Student: A phenylalanine sits at the very start of this target's chain, in a loop at the binding site. What surrounds it?
The target is the Clp R domain of Staphylococcus aureus ClpC, the ATP-binding subunit of the ATP-dependent Clp protease: FGRLTERAQRVLAHAQEEAIRLNHSNIGTEHLLLGLMKEPEGIAAKVLESFNITEDKVIEEVEKLIGHGQDHVGTLHYTPRAKKVIELSMDEARKLHHNFVGTEHILLGLIRENEGVAARVFANLDLNITKARAQVVKALGN
The starting design is an 81-residue minibinder: SGKDAPLTKKDKKQLKIYKAYLKLVVELLPEFKEDAENLVKQYKSGKITPKEMKNELFNFKVFAGVKLSNDELDDIYDKLQ

The predicted pose of the binder on its target:
Amino acid sequence: FGRLTERAQRVLAHAQEEAIRLNHSNIGTEHLLLGLMKEPEGIAAKVLESFNITEDKVIEEVEKLIGHGQDHVGTLHYTPRAKKVIELSMDEARKLHHNFVGTEHILLGLIRENEGVAARVFANLDLNITKARAQVVKALGN
Amino acid sequence: SGKDAPLTKKDKKQLKIYKAYLKLVVELLPEFKEDAENLVKQYKSGKITPKEMKNELFNFKVFAGVKLSNDELDDIYDKLQ
């Protein structure tokens, strides 16, 4: 199986922390996106910021779309769409012949999934997904 | 010499927990059997440190977990208590 970079592992930890902060019952695609923005030195965050998508804008859009939940007790799981994003991230890394999964691959997975809350955030912030994908590939030097 | 030190009592206890988890996952996802066995082997032999094992287990949990339903994950966690 693939191997997450240390930064990608931190992104997944951030995603759980954001779901808890927002009192959401599961970790969705929106929380993966928030997690990417919590690592500003990662390729994913740098690419999104180059399209004027900042952490503050992402937070605002996520809160507008889904709000805060009620307090929850219990284990948080990934939603089916968030699981799909992680699987697509592994496929993107495989297609690029990488033996690791980094923040850039998680971003490509989010772009590719295209039906979850993160996709709605990208649409509301006018992200050009074709250009964003190209910018990720350019940053990787292939 | 350095990494080949015998496992401490705490590390041996943690290994039992890891093995129980890995066994339950492999029962549901047989394609992970070789990876699970390799992780246990490397940890027992001292080829990876306890910290490296925690990182490898994190990766395993993510990649295996996305292939399991949330009901299956809850069932695994209940059996480990």
């Amino acid at each position: 199986f693939g191997r997450l970079t240390e930064r990608a592992q931190r992104v997944l930890a951030h995603a759980q922390e954001e779901a808890i902060r927002l009192n959401h019952s599961n970790i969705g695609t929106e929380h993966l996106l928030l997690g990417l923005m919590k690592e500003p030195e990662g390729i994913a965050a740098k690419v999104l910021e180059s399209f004027n998508i900042t952490e503050d804008k992402v937070i605002e859009e996520v809160e507008k779309l889904i709000g805060h939940g009620q307090d929850h007790v219990g284990t948080l799981h990934y939603t089916p769409r968030a699981k799909k994003v992680i699987e697509l991230s592994m496929d993107e890394a495989r297609k690029l012949h990488h033996n690791f999964v980094g923040t850039e691959h998680i971003l490509l997975g989010l772009i590719r999934e295209n039906e979850g809350v993160a996709a709605r955030v990208f649409a509301n912030l006018d992200l050009n997904i074709t250009k964003a994908r190209a910018q990720v590939v350019k940053a990787l030097g292939n | 010499s350095g990494k080949d030190a015998p496992l401490t009592k705490k590390d041996k206890k943690q290994l039992k927990i890891y093995k129980a988890y890995l066994k339950l996952v492999v029962e549901l996802l047989p394609e992970f059997k070789e990876d699970a066995e390799n992780l246990v082997k490397q940890y027992k032999s001292g080829k990876i440190t306890p910290k490296e094992m925690k990182n490898e287990l994190f990766n395993f949990k993510v990649f295996a977990g996305v292939k399991l339903s949330n009901d299956e994950l809850d069932d695994i966690y209940d059996k480990l208590q």

Tutor: Every structure and outcome here is a prediction, with no binding measurements behind it. That residue, target F1, touches binder F32 and D35 from helix 2, and F60 and F63 from helix 3. Helix 3 also lays F58 and V62 against target L4 and L12, and V66 against target K83, I86 and E87. Binder helix 4 meets target H77. Each candidate is built on, and compared with, the best design so far, called the template.

Student: What does the replacement D75→A do?

Tutor: It ranks about the same, so the template stays. Neither side chain at this helix 4 position keeps a steady contact with the target.

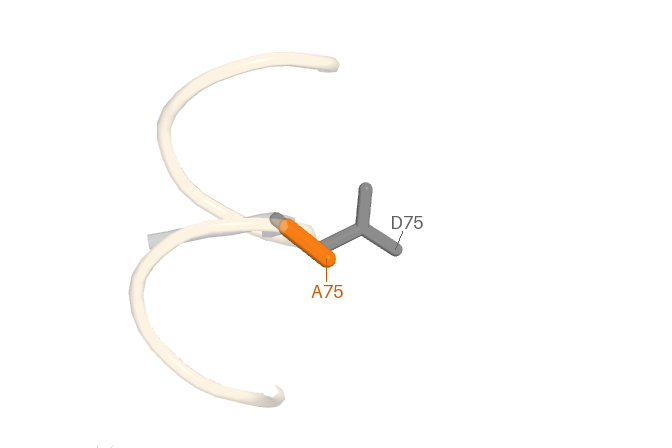
D75→A, with no target residue near enough to draw; close-ups show old side chains gray, new ones orange and target residues blue. These views use one predicted model apiece and draw its polar contacts as dashes; the text counts only contacts that most of the models share.

Student: And D35→M/V62→E?

Tutor: That ranks far worse, and the binder cannot be placed reliably. D35 touched target F1, while V62 rested on target L4 and L12. Putting a charge against those leucines is probably costly, though neither replacement is tested alone.

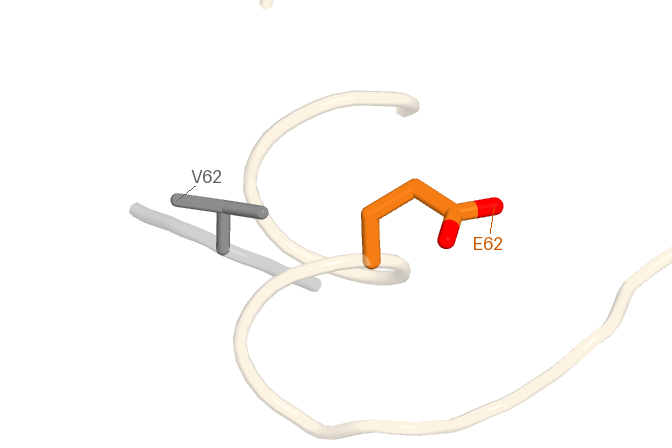
V62→E, with the old binder laid onto the new pose and no target residue near enough to draw.

Student: How about F60→L/V66→N?

Tutor: The calculation strongly disfavors it and finds no dependable arrangement. In the template, F60 meets target F1 and V66 meets target K83, I86 and E87. Polar asparagine may suit the isoleucine poorly, but losing the aromatic ring could also matter.

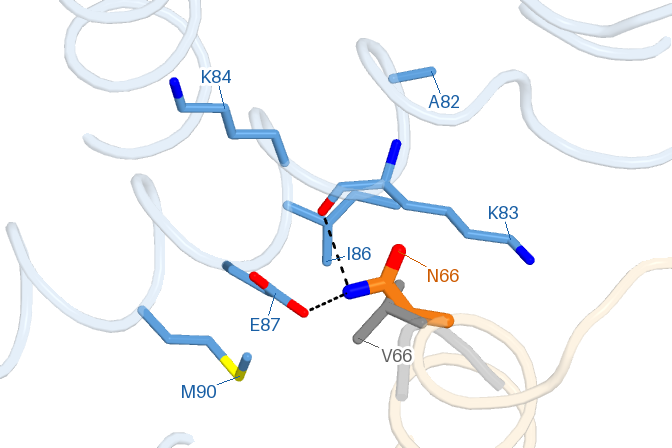
V66→N among target K83, I86, E87 and M90.

Student: What happens with F63→M?

Tutor: The ranking hardly moves, and the replacement is not kept. The binder's ring covered target F1 through L4, plus M90. Methionine keeps target F1 and M90, suggesting that a flexible hydrophobic chain can stand in here.

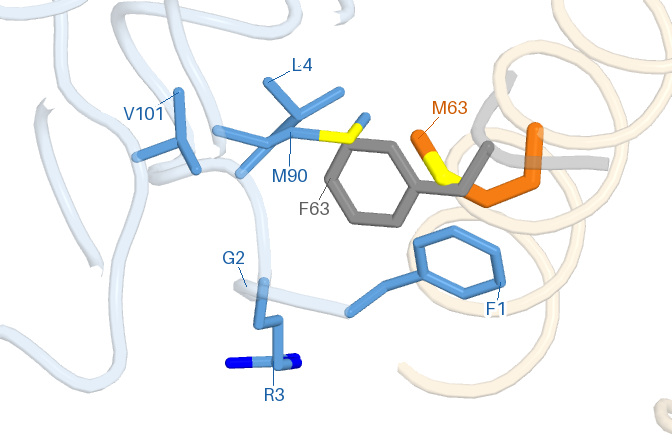
F63→M with target F1, G2, R3, L4 and M90.

Student: And G65→Q?

Tutor: This ranks far better and becomes the template. Glycine in helix 3 only grazed target K83. Glutamine lies against target Y78, and its backbone hydrogen-bonds to target K83. It plausibly fills empty space while steadying the helix. Among other shifts, binder N55 gains a hydrogen bond to target E6, and binder Y77 reaches target T75.

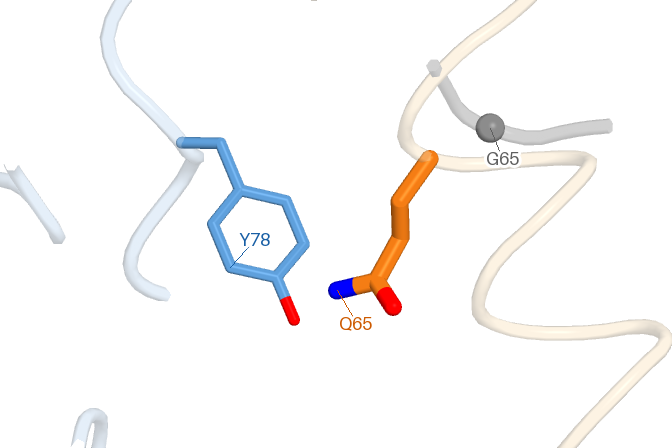
G65→Q beside target Y78.

Student: What about F58→Q?

Tutor: It ranks worse. The helix 3 phenylalanine covered target L4, Q9 and L12, whereas glutamine merely brushes target Q9. Lost hydrophobic packing on the leucines is the likely cost.

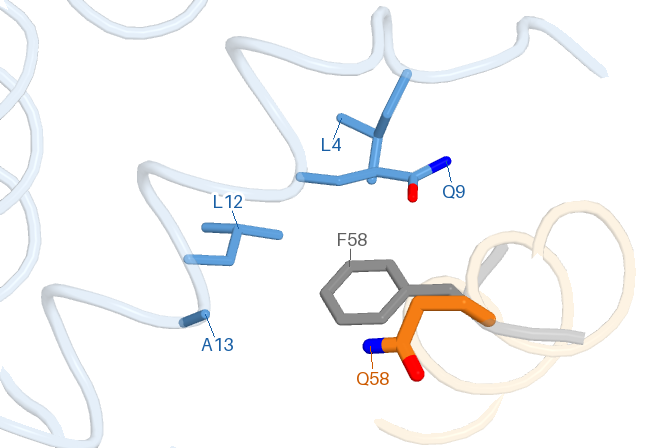
F58→Q with target L4, Q9, L12 and A13.

Student: How does F32→L/Q65→Y/N70→Q fare?

Tutor: It is heavily disfavored, with no trustworthy model of the complex. Previously F32 touched target F1, Q65 met target Y78 and K83, and N70 met target H77 and K83. With so much changed together, the blame cannot be assigned.

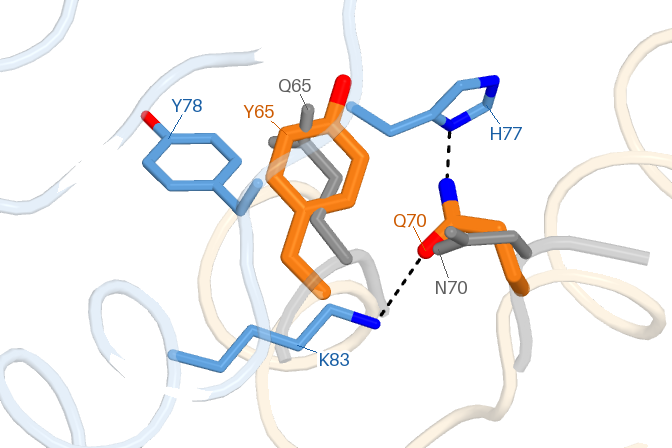
N70→Q and Q65→Y with target H77, Y78 and K83.

Student: And V66→Q/D74→H?

Tutor: This candidate ranks far worse, and its placement is uncertain. V66 sat against target I86 and E87, and D74 hydrogen-bonded to target H77. A longer, polar chain may fit the valine's spot badly, although the histidine may contribute.

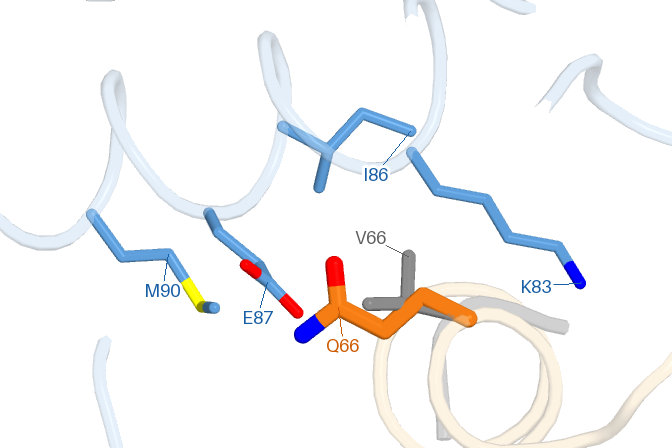
V66→Q with target K83, I86, E87 and M90.

Student: What comes of E56→W/F63→V/D74→W?

Tutor: The calculation disfavors it sharply and settles on no convincing pose. E56 formed a salt bridge with target R3, F63 lay on target F1 and M90, and D74 bonded to target H77. Bulky tryptophans cannot reproduce those acid interactions, and valine may be too short; any of these could matter.

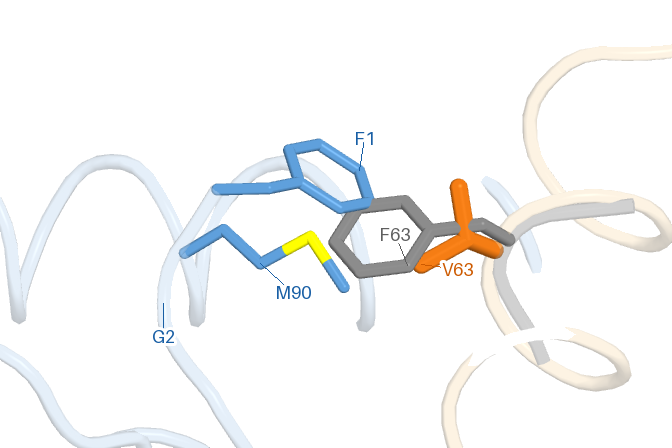
F63→V with target F1, G2 and M90.

Student: What about F58→Q/N59→H?

Tutor: The pair ranks far worse. Glutamine again gives up target L4 and L12. Histidine touches target R3, L4 and Q9 and hydrogen-bonds to the last, but loses the asparagine's bond to the target L4 backbone. Its new contacts apparently do not compensate.

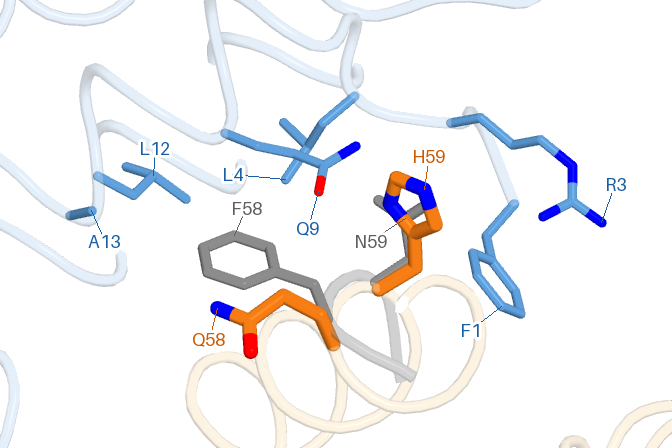
N59→H and F58→Q with target R3, L4, Q9 and L12.

Student: And K51→Y?

Tutor: It ranks level with the template, which stays. Lysine in helix 3 scarcely reached target E6. Tyrosine rests on that glutamate and hydrogen-bonds to it, but binder N55 loses its own bond there, so the changes may cancel.

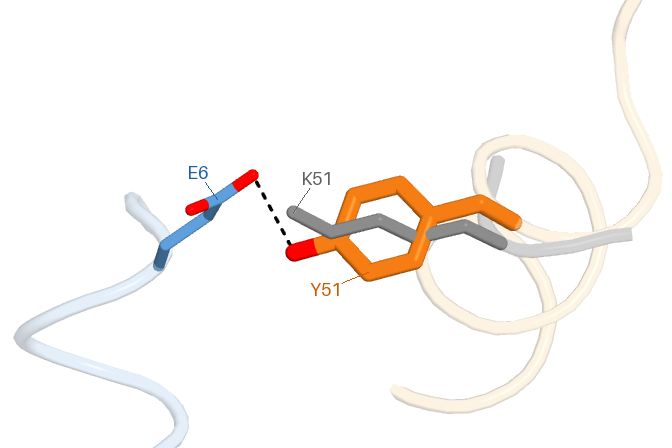
K51→Y beside target E6.

Student: How does N59→Q/F63→N/L73→S do?

Tutor: It ranks far worse, leaving no reliable pose to inspect. N59 bonded to the target L4 backbone, F63 covered target F1 and M90, and L73 leaned on target H77. Exchanging two hydrophobic side chains for small polar ones is a plausible cause.

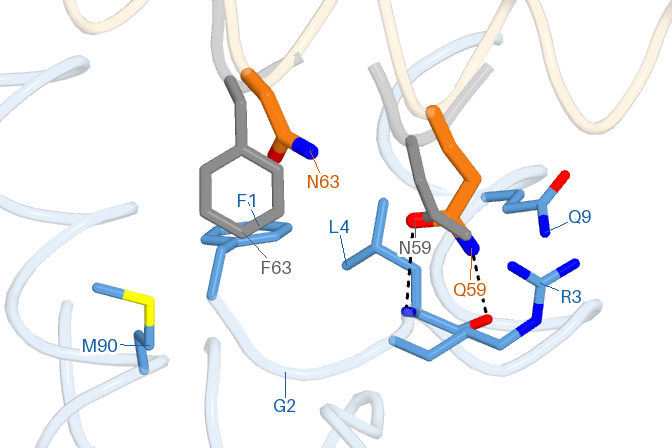
N59→Q and F63→N with target F1, R3, L4, Q9 and M90.

Student: And N59→E/D74→Q?

Tutor: The calculation has no real preference, so the template is unchanged. Glutamate keeps the hydrogen bond to the target L4 backbone, and glutamine keeps the one to target H77. Preserving both may explain the tolerance.

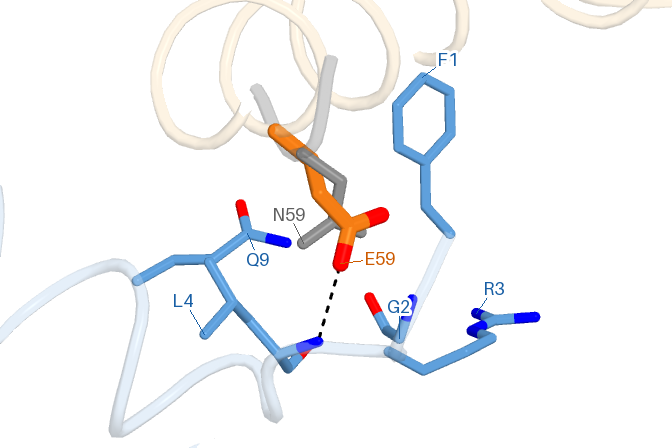
N59→E with target F1, R3, L4 and Q9.

Student: What about E56→R/N70→D/I76→L?

Tutor: That is strongly disfavored. Arginine trades the salt bridge with target R3 for contact with target F1. Aspartate turns a hydrogen bond with target K83 into a salt bridge, and binder position 76 has no lasting contact either way. Binder F58 and F63 lose packing and N59 loses its bond to target L4, so the charge reversal near target R3 may unsettle helix 3, though it is not isolated.

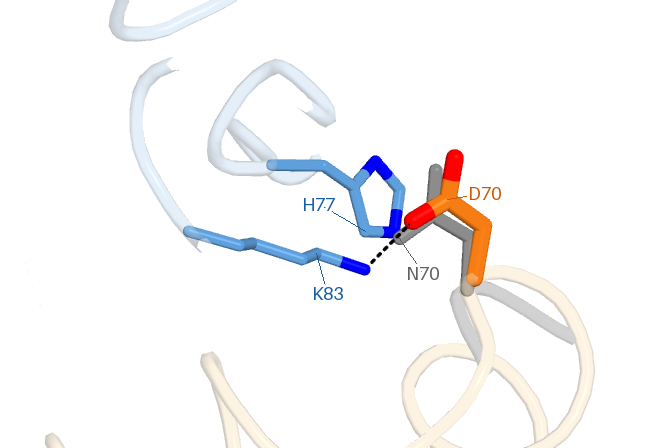
N70→D with target H77 and K83.

Student: And F63→M/N70→D?

Tutor: This ranks slightly better, and both replacements enter the template. Methionine holds target F1 but leaves target M90. Aspartate in helix 4 stays against target H77 and forms a salt bridge with target K83, while binder Q65 loses its backbone bond to that lysine. Since F63→M alone was neutral on an earlier template, the charge pair may supply the small gain.

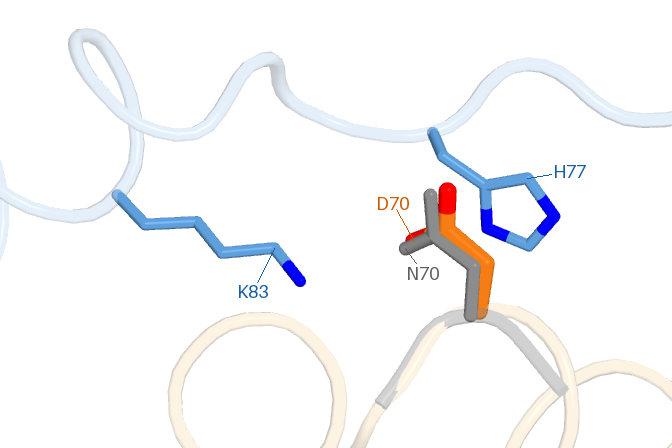
N70→D beside target H77 and K83.

Student: What does N55→S/N59→Y give?

Tutor: It ranks worse. Serine bonds to target Q9 but drops the asparagine's bond to target E6. Tyrosine engages target F1 and R3 without the bond to the target L4 backbone, and binder M63 loses target F1. The large ring may be crowding this loop.

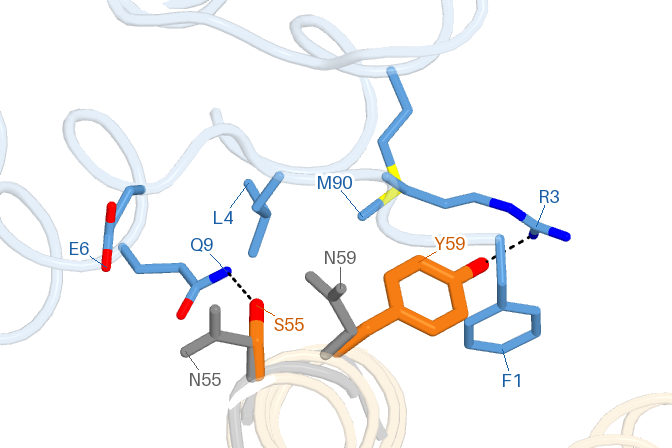
N59→Y and N55→S with target F1, R3, L4, E6 and Q9.

Student: And Q65→E?

Tutor: The calculation disfavors it. Both side chains lie against target Y78, so the contacts do not explain the drop. Perhaps a charged group pays more than an amide for being partly shielded from water.

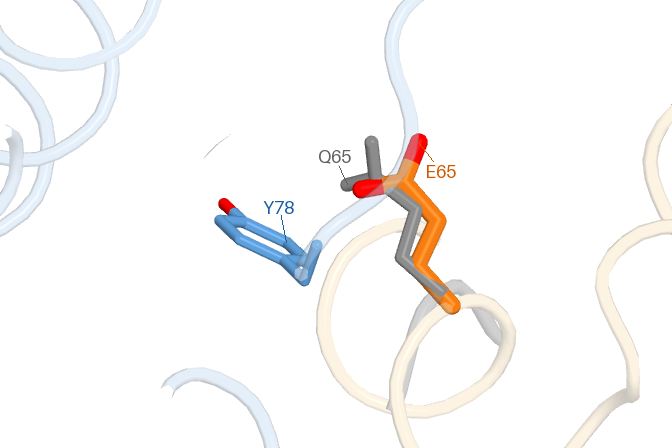
Q65→E beside target Y78.

Student: How about F32→I/Q65→V?

Tutor: That ranks far worse. Isoleucine loses the phenylalanine's faint contact with target F1. Valine still meets target Y78 and adds target K83, but binder F58 slips off target L4. Valine branches close to the backbone and may suit helix 3 less well, though the two effects cannot be separated.

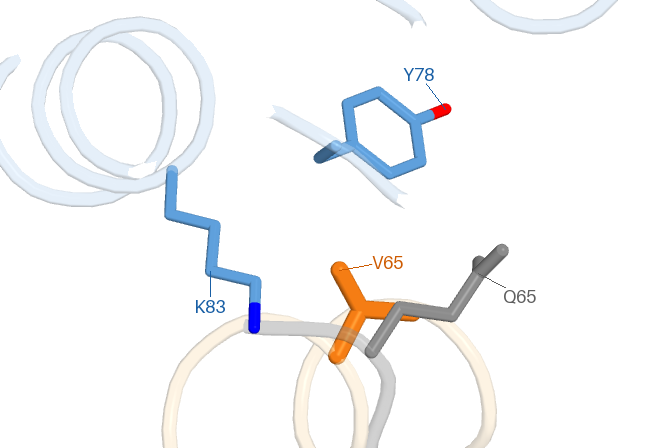
Q65→V with target Y78 and K83.

Student: And K51→R/N55→S/D78→A?

Tutor: It is favored by the calculation, and all three are kept. Arginine maintains the salt bridge that lysine makes with target E6 in this template. Serine gives up target E6 but adds a hydrogen bond to target Q9 alongside the existing backbone one. Binder position 78 has no steady contact before or after. Binder N59 also gains target Q9, F60 gains target F1, and V62 gains target I86, suggesting a better seated helix 3, with no single replacement to credit.

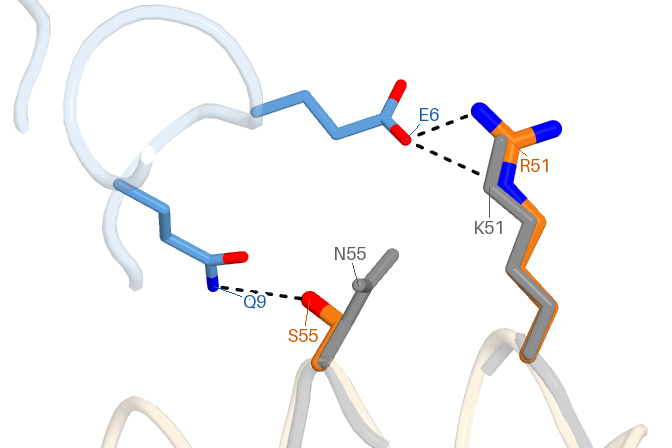
N55→S and K51→R with target E6 and Q9.

Student: Which design ranks best overall?

Tutor: That last candidate, which ranks far better than the start and has a confidently predicted interface. It carries K51→R/N55→S/F63→M/G65→Q/N70→D/D78→A.
Its sequence is: SGKDAPLTKKDKKQLKIYKAYLKLVVELLPEFKEDAENLVKQYKSGKITPREMKSELFNFKVMAQVKLSDDELDDIYAKLQ

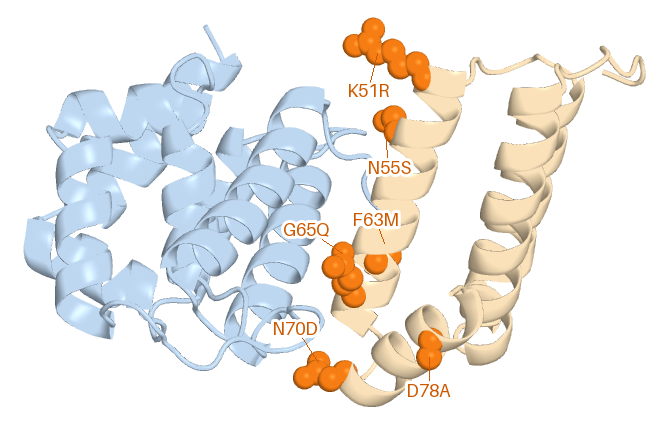
The final complex, with the target pale blue, the binder pale orange and side chains that differ from the start as orange spheres.

Student: So what does this target want from a binder?

Tutor: The predictions favor a hydrophobic face on binder helix 3: F58 and V62 over target L4 and L12, V66 against target I86, and methionine or phenylalanine at 63 between target F1 and M90. Binder F32 and F60 add packing on target F1. Glutamine at binder 65, against target Y78, gives the clearest single gain and is preferred to glycine or glutamate.

Around that face, they favor matched polar partners: binder R51 with target E6, E56 with target R3, and D70 with target K83. Binder S55 bonds to target Q9, N59 to the target L4 backbone, and D74 to target H77, where binder L73 also rests. Glutamate at 59 and glutamine at 74 are tolerated together.

They argue against a polar replacement for F58 or an acid at 65. On the weaker evidence of combined replacements, they also disfavor polar side chains at binder 62 and 66, small ones at 63, rings at 59, and a positive charge at 56.